Side-chain substitutions in an antibody against a pectate lyase

The target was probable pectate lyase F from Ditylenchus dipsaci.

Target sequence: MSGVKDPSDKVLQHNGGGSLTIKDFQADTIGKLYRSCGNCKTQYKRSVTLNNVKLTNVKVAVVGINSNYGDTATIKGLTLVGKKVPICEKYQGTNNNSQEPKALGDGADGKNCIYSTSDVKYQ

Starting antibody Fv, numbered sequentially along each chain: VH: QVQLVQSEAEVKKPGSSVKVSCKASGGSLRNHGVSWVRQAPGQGLEWMGGIIFVINLENYAQKFQGRVTITADKSTSTAYMELSSLRSEDTAVYYCARAVILSLSQQLRYFDYWGQGTLVTVSS VL: DIQMTQSPSSLSASVGDRVTITCRASQSISSRLNWYQQKPGKAPKLLIYAASKLQSGVPSRFSGSGSGTDFTLTISSLQPEDFATYYCQQGDIASSTFGQGTKVEIK

A model of the two together, with the target as the first chain:
């Protein structure tokens, strides 16, 4: 399983559009694994898929996405070691980089945050 | 000393698929990645997608999402790009390129070695 | 996707001239900017990565500068073999975008 030691607060920020899949990956002590850019000047519909990912000591959340731009996050096998954190945070993003995106809550909703309880394992 | 050798030129009909191969010699792709970039006649470069092996990341440009599949066989150091539902505007030279990740925190990818290109002609 | 705009689209210069090509991103990309050279009928060749780092084997007359949205490739003394098209590329690992290219013609 591929891995990263001592990564930054967020491992990946998705600034453009398109899709991204992370599989067979592990990391220790991170803020977020993935964040759609919340206030980029140009905004895009994005998708992220996590497949067989193990994260230890996540500080903030696993993924953050902009539901108002149609983002999706799909979780297919996630193991969390340590404190429970939000898995999929939804935001109202903005196209003004002087404004902060607005948090809209977390959790699976079958629309933007796509997973079930069987997709996540806690250790 | 890495060299990337691509499969030969192809002529395809609209609606079909093409699969282009890219074999690394003189080295391995294992600690890097591969991207596919195309260039239509007289046009610029267009990134299609790629795989970053160090984090097992696959990503695709929105324009090609759903039509392109990029795969790799690490044991043979060979990458593949398959483009489906071909149209005449898909006529282009398709390049594979080795992708180097400078660091995950900087999120920088650059292409240090390129294949010779494979011309795919889609004609009705 | 992040738009990359190069200027000029083409130029003509004499051997020995200092040549400057600019690249502007539609939003900040920090220093995630790479430069490539492409000669007719050939694959692109990496010149500069991370805005200013010279690739091994590339002549020192090539240099890059900039950060944020504005970037420059400079050829300090143009040589006959520098006749080519030059591309900038924003190198975000989540997606990539090339500029439209700058054709350099030698008089």
């Amino acid at each position: 399983m591929s891995g990263v030691k001592d990564p930054s607060d967020k491992v990946l920020q998705h600034n453009g559009g398109g899709s991204l899949t992370i599989k067979d990956f592990q990391a220790d002590t991170i803020g977020k694994l993935y964040r759609s850019c919340g206030n980029c000047k140009t905004q895009y519909k994005r998708s992220v898929t996590l497949n067989n990912v193990k994260l230890t000591n996540v500080k903030v959340a696993v993924v953050g996405i902009n539901s108002n731009y149609g983002d999706t996050a799909t979780i297919k096998g996630l193991t969390l070691v340590g404190k429970k954190v939000p898995i999929c945070e939804k935001y109202q993003g903005t196209n003004n980089n002087s404004q902060e995106p607005k948090a809209l809550g977390d959790g699976a909703d079958g629309k933007n945050c796509i997973y079930s309880t069987s997709d996540v394992k806690y250790q | 000393q890495v060299q990337l050798v691509q499969s030969e030129a192809e002529v395809k009909k609209p609606g079909s698929s093409v699969k282009v191969s890219c074999k690394a010699s003189g080295g391995s792709l294992r600690n890097h990645g591969v991207s596919w970039v195309r260039q239509a006649p007289g046009q610029g470069l267009e990134w299609m997608g790629g795989i970053i092996f160090v984090i097992n990341l696959e990503n695709y440009a929105q324009k090609f999402q759903g039509r392109v599949t990029i795969t790799a066989d690490k044991s043979t150091s060979t990458a593949y790009m398959e483009l489906s539902s071909l149209r005449s505007e898909d006529t282009a030279v398709y390049y594979c390129a080795r992708a180097v990740i400078l660091s995950l925190s900087q999120q920088l990818r650059y292409f240090d070695y390129w294949g010779q290109g494979t011309l795919v002609t889609v004609s009705s | 996707d992040i738009q990359m705009t190069q200027s000029p689209s083409s130029l003509s210069a004499s051997v020995g001239d200092r040549v400057t090509i600019t690249c502007r991103a539609s939003q900040s990309i920090s220093s995630r900017l790479n430069w490539y050279q492409q000669k007719p009928g050939k694959a692109p060749k990496l010149l500069i990565y991370a805005a200013s780092k010279l690739q091994s084997g590339v002549p020192s007359r090539f240099s890059g500068s900039g950060s944020g949205t504005d970037f420059t490739l400079t050829i300090s003394s143009l040589q006959p073999e520098d006749f080519a098209t030059y591309y900038c590329q924003q190198g975000d690992i989540a997606s990539s975008t090339f500029g439209q290219g700058t054709k350099v013609e030698i008089k």

Nothing was measured in a laboratory: every structure and outcome was a computed prediction.

The first variant, compared with the starting design as reference, was light S95->A. This CDR-L3 serine grazed the target's loop residues G16 and G17. Following the substitution, predicted binding was reduced. The variant could not be placed reliably on the target. The hydroxyl may have suited the exposed backbone of the glycines, though so faint a contact explained little.

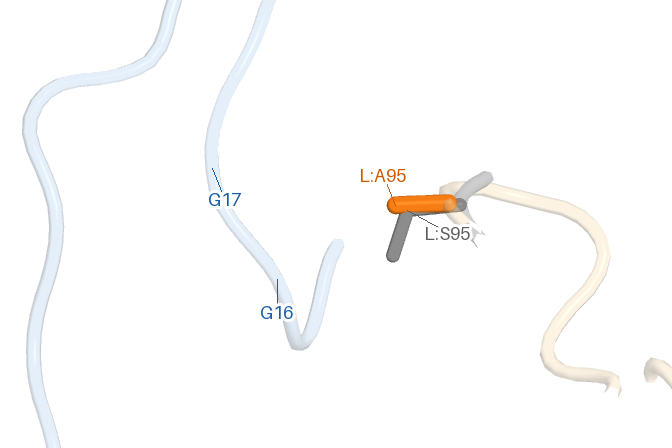
Light S95->A beside target G16 and G17, with the old side chain gray, the new one orange and target residues blue. In every panel, a dashed line is a polar contact in that particular model; a bond that most other predictions lack is treated as absent in the text.

Heavy I55->Y + Q107->V altered two loops. I55, in CDR-H2, rested on target F25, while Q107, in CDR-H3, lay against target L12 and Q13 and hydrogen-bonded to the Q13 backbone. The computed outcome was a binder likely looser than the reference, with no dependable binding geometry. Valine could not make that side-chain hydrogen bond and tyrosine added bulk, but their effects could not be separated.

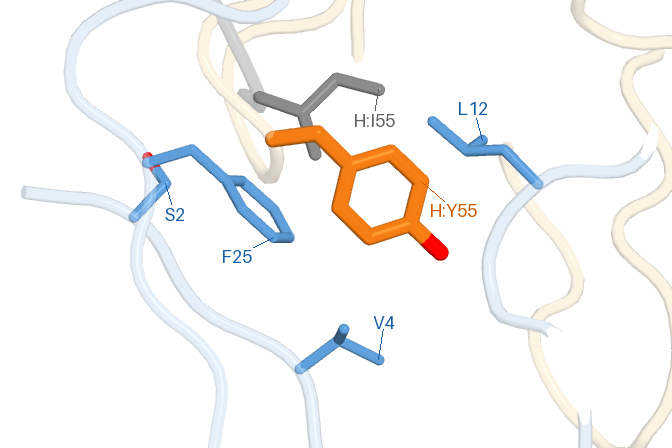
Heavy I55->Y with target S2, V4, L12 and F25.

Heavy E58->K reversed the charge of a CDR-H2 residue whose backbone hydrogen-bonded to that of T21, in a target strand. Set against the reference, the variant was predicted to be a weaker binder. Its position on the target was uncertain. Lysine could have made the same backbone bond, so repulsion from nearby target K23 was the more plausible cause.

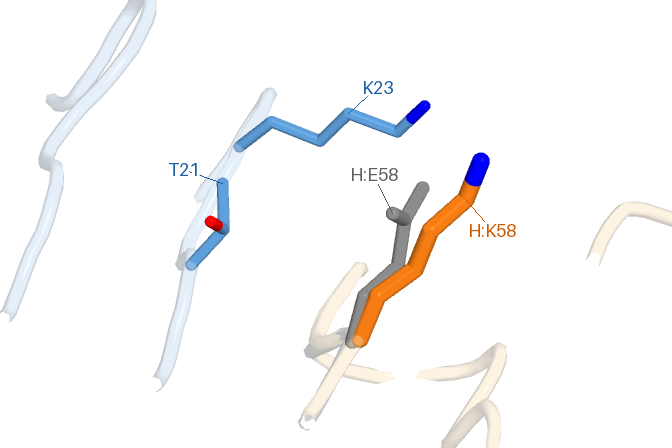
Heavy E58->K, laid onto the earlier design's pose, with target T21 and K23.

Heavy N56->D changed a well-connected CDR-H2 residue. The asparagine lay against target K23, paired with it backbone to backbone, and made further hydrogen bonds to target S2 and the backbone of K23 and D24. Modelled binding fell, and no convincing complex emerged. Aspartate has nearly the same shape but lacks the amide hydrogen donor, and its charge may have been unwelcome beside D24.

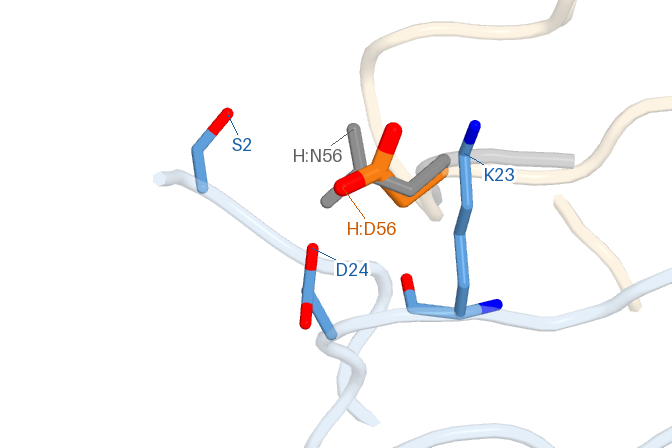
Heavy N56->D with target S2, K23 and D24.

Heavy L104->F + light D92->N replaced a CDR-H3 leucine that touched target V4 and a CDR-L3 aspartate that hydrogen-bonded to target N15. The prediction was for looser binding than the reference, without a settled orientation. The ring may have crowded V4, or the neutral amide may have been a poorer partner for N15.

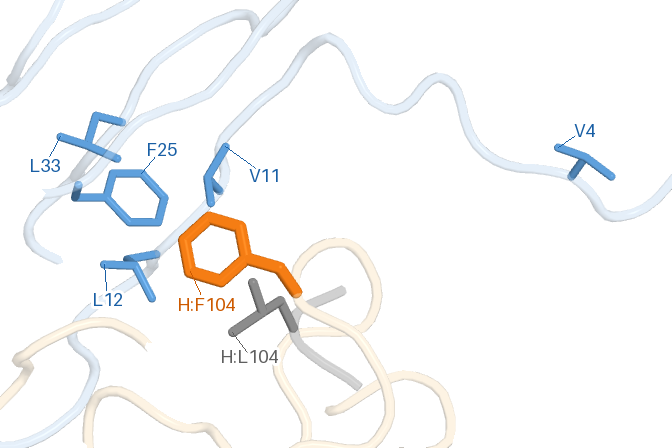
Heavy L104->F with target V4, V11, L12, F25 and L33.

Heavy I55->W + N56->D changed both the contact with target F25 and the hydrogen bonds to S2, K23 and D24. This variant was computed to be weaker than the reference, and its contacts could not be assigned. Because N56->D had been unfavorable alone, the result said little about tryptophan.

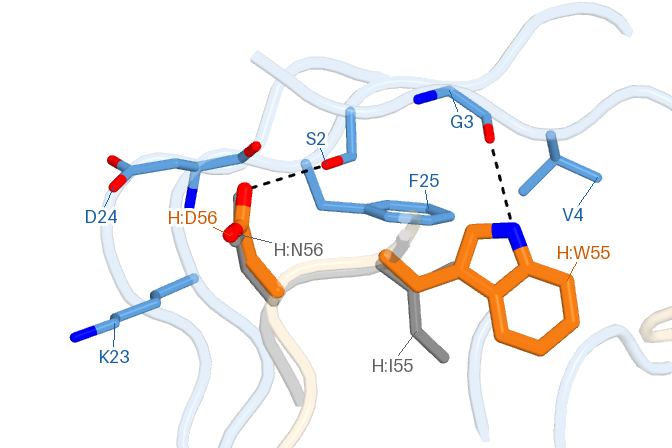
Heavy I55->W + N56->D with target S2, V4, K23, D24 and F25.

Heavy S105->N + light D92->G combined a CDR-H3 position that had no steady target contact with the aspartate bonded to target N15. After these substitutions, predicted binding declined and the arrangement of the complex was unclear. Glycine removed the bonding side chain and may have loosened the loop. Both variants lacking D92 had fared worse, which suggested a role for it, although each carried a second change.

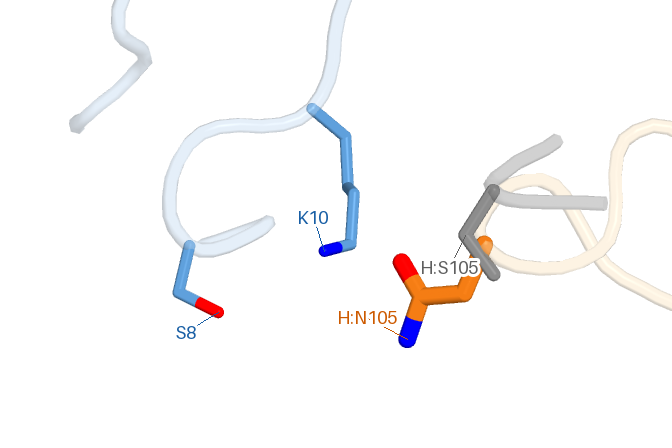
Heavy S105->N with target S8 and K10.

Heavy L57->F enlarged a CDR-H2 side chain that sat against the target's strand residues L12 and L20. The computed result was a probably looser binder, with no trustworthy placement. The surface was hydrophobic, but a rigid aromatic ring may have been too bulky for it.

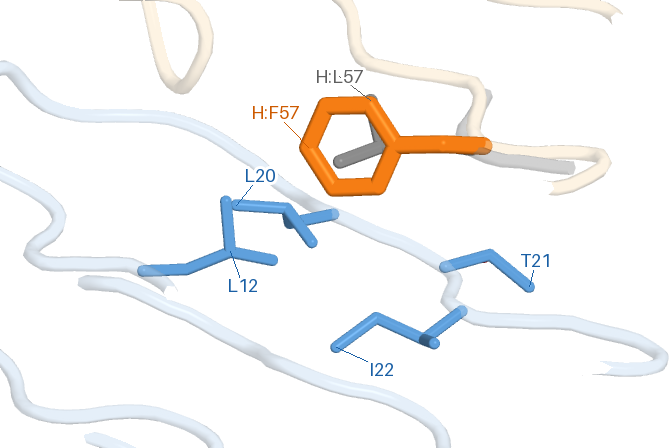
Heavy L57->F with target L12, L20, T21 and I22.

Heavy L57->V shortened the same leucine facing target L12 and L20. Against the reference, the variant was predicted to be a roughly equivalent binder. Its geometry was too uncertain to yield contacts, but the outcome hinted that the full length of leucine was dispensable.

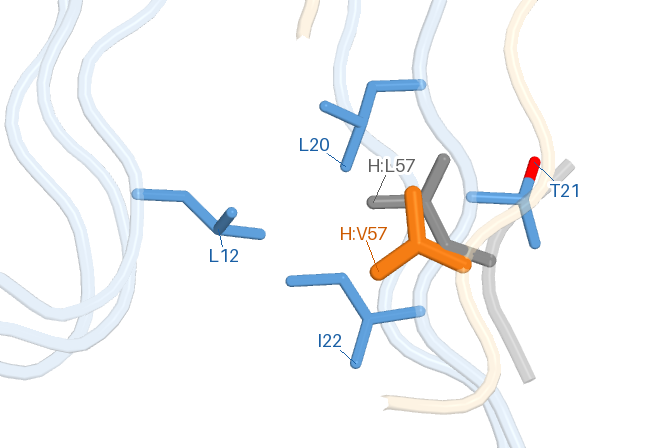
Heavy L57->V with target L12, L20, T21 and I22.

Heavy N59->A trimmed a CDR-H2 asparagine that pressed on target L20. Following this substitution, predicted binding was greatly enhanced, and the variant became the reference. The alanine only brushed target S19 and L20, but heavy I55 gained a contact with L12 and light A94 gained one with L20. Removing a polar amide from beside a leucine probably let both chains settle more closely onto the hydrophobic surface.

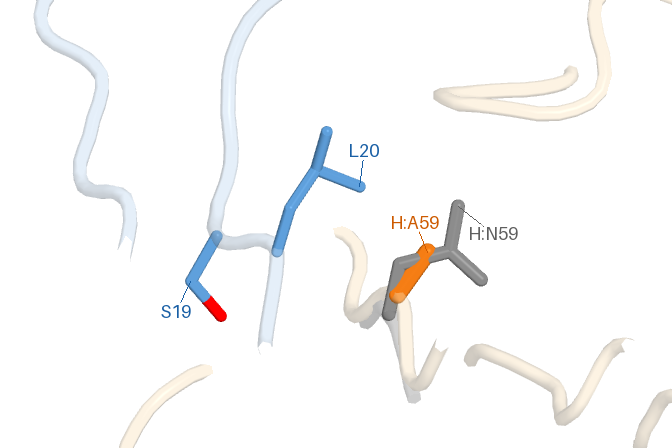
Heavy N59->A with target S19 and L20.

Light R32->A removed a CDR-L1 arginine that made only marginal contact with target N15. The variant was expected to bind more loosely than the reference. Alanine kept no steady contact with the target. The arginine may have supported neighboring antibody residues, since its direct contact seemed too slight to explain the loss.

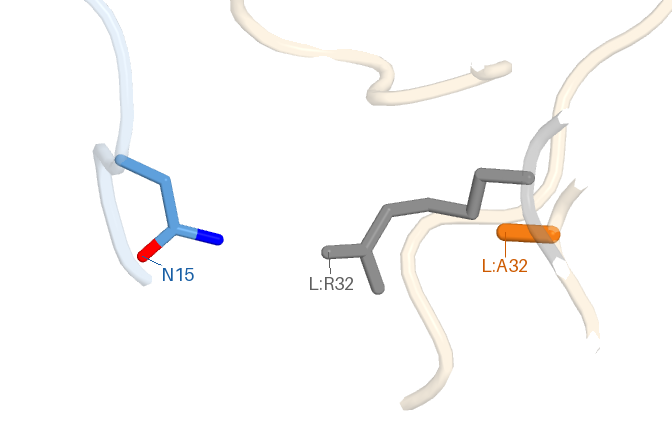
Light R32->A with target N15.

Heavy A59->V put a branched side chain where alanine skimmed target S19 and L20. Compared with the reference, it was a weaker binder in the prediction. Valine packed against L20, but the contacts of heavy I55 with L12 and light A94 with L20 disappeared. Asparagine and valine thus gave the same pattern despite their different polarity, suggesting that size mattered most: a larger residue here seemed to hold its neighbors off the target.

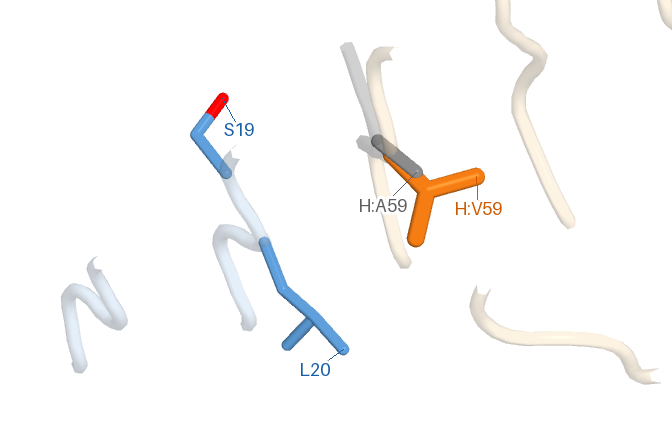
Heavy A59->V with target S19 and L20.

Heavy L57->M offered a more flexible side chain in place of the leucine on target L12 and L20. Modelled binding was essentially unaltered, and the reference was retained. Methionine kept both contacts and reached target I22, while heavy N56 no longer packed against K23 and light A94 lost L20. The gain and losses may have cancelled.

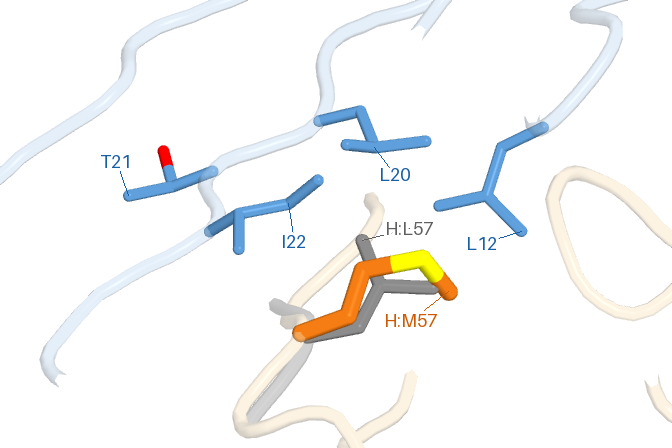
Heavy L57->M with target L12, L20, T21 and I22.

Heavy L57->A + light A94->T changed two residues on the same target surface. The leucine touched L12 and L20, and the CDR-L3 alanine touched H14 and L20. The computed outcome was a binder likely tighter than the reference, and both substitutions were carried forward. Heavy A57 now met target I22, and light T94 lay against L12 and H14. Heavy E58 gained packing on T21, while heavy N56 lost its packing on K23. Threonine may have taken over the contact with L12 as alanine let CDR-H2 nestle against the target strand, but neither substitution was tested alone.

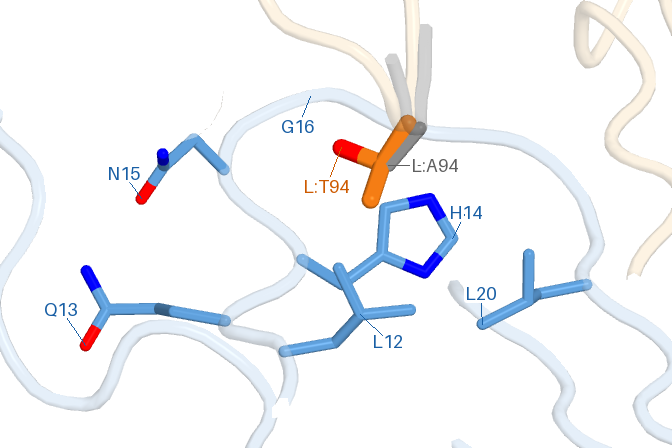
Light A94->T with target L12, Q13, H14, N15, G16 and L20.

Heavy S105->R introduced a long, positive side chain at a CDR-H3 position with no persistent target contact. The variant was predicted to bind about as well as the reference and was not adopted. Arginine also found no lasting partner, which suggested a tolerant position outside the interface.

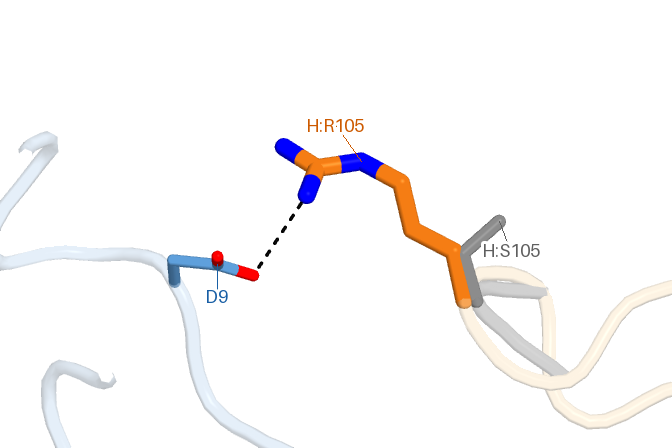
Heavy S105->R with target D9.

Heavy H32->Y replaced a CDR-H1 histidine that had no stable contact with the target. With this substitution, predicted binding was reduced. Tyrosine made no steady contact either, so the interface contacts did not account for the result.

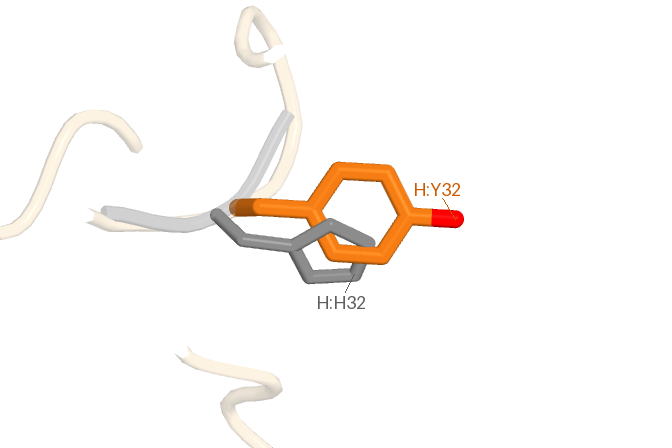
Heavy H32->Y, with no target residue close enough to be drawn.

Light R32->Y exchanged the arginine at the edge of target N15 for an aromatic residue. The prediction was again for a looser binder than the reference. Tyrosine did not engage the target consistently. With both a small and a large replacement unfavorable, the charge or reach of arginine may have mattered more than its bulk.

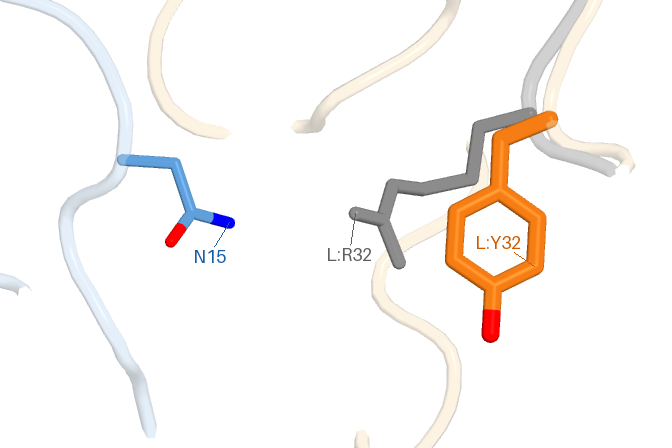
Light R32->Y with target N15.

The best design overall carried heavy L57->A + heavy N59->A + light A94->T. Its predicted binding was far better than that of the starting design, although the modelled interface was only moderately confident.

Final sequence: VH: QVQLVQSEAEVKKPGSSVKVSCKASGGSLRNHGVSWVRQAPGQGLEWMGGIIFVINAEAYAQKFQGRVTITADKSTSTAYMELSSLRSEDTAVYYCARAVILSLSQQLRYFDYWGQGTLVTVSS VL: DIQMTQSPSSLSASVGDRVTITCRASQSISSRLNWYQQKPGKAPKLLIYAASKLQSGVPSRFSGSGSGTDFTLTISSLQPEDFATYYCQQGDITSSTFGQGTKVEIK

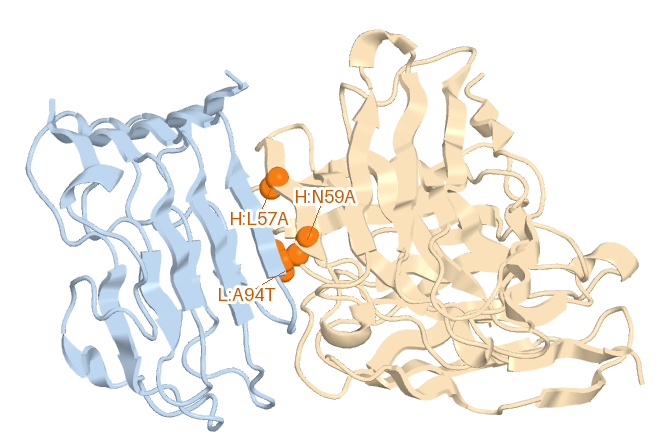
The final complex, with the target pale blue, the antibody pale orange and side chains differing from the start as orange spheres.

The predictions favored a binder that lay closely along the target strand from S19 to K23, with heavy N56, E58 and Y60 pairing backbone to backbone with K23, T21 and S19. Position 56 preferred an amide to an acid. Position 58 preferred glutamate to lysine, and in the final model it formed a salt bridge with target K23. Between these residues, small side chains were favored: alanine at heavy 59 gave the largest predicted gain, and alanine at heavy 57 did well together with threonine at light 94.

Target L12 formed a hydrophobic center, covered by heavy I55 and Q107 and light I93 and T94, with I55 also reaching F25. Around it, the model retained hydrogen bonds from heavy Q107 to the Q13 backbone, light D92 to N15, heavy Q65 to S47, and light D1 and I2 to Y44, while light Q27 rested on C40. The predictions also favored keeping light S95, light R32 and heavy H32, despite little or no direct contact. They argued against a ring at heavy 57, added bulk at heavy 59, a negative charge at heavy 56 and a positive one at heavy 58. Aromatic residues at heavy 55 and 104 were also suspect, though they appeared only alongside other substitutions.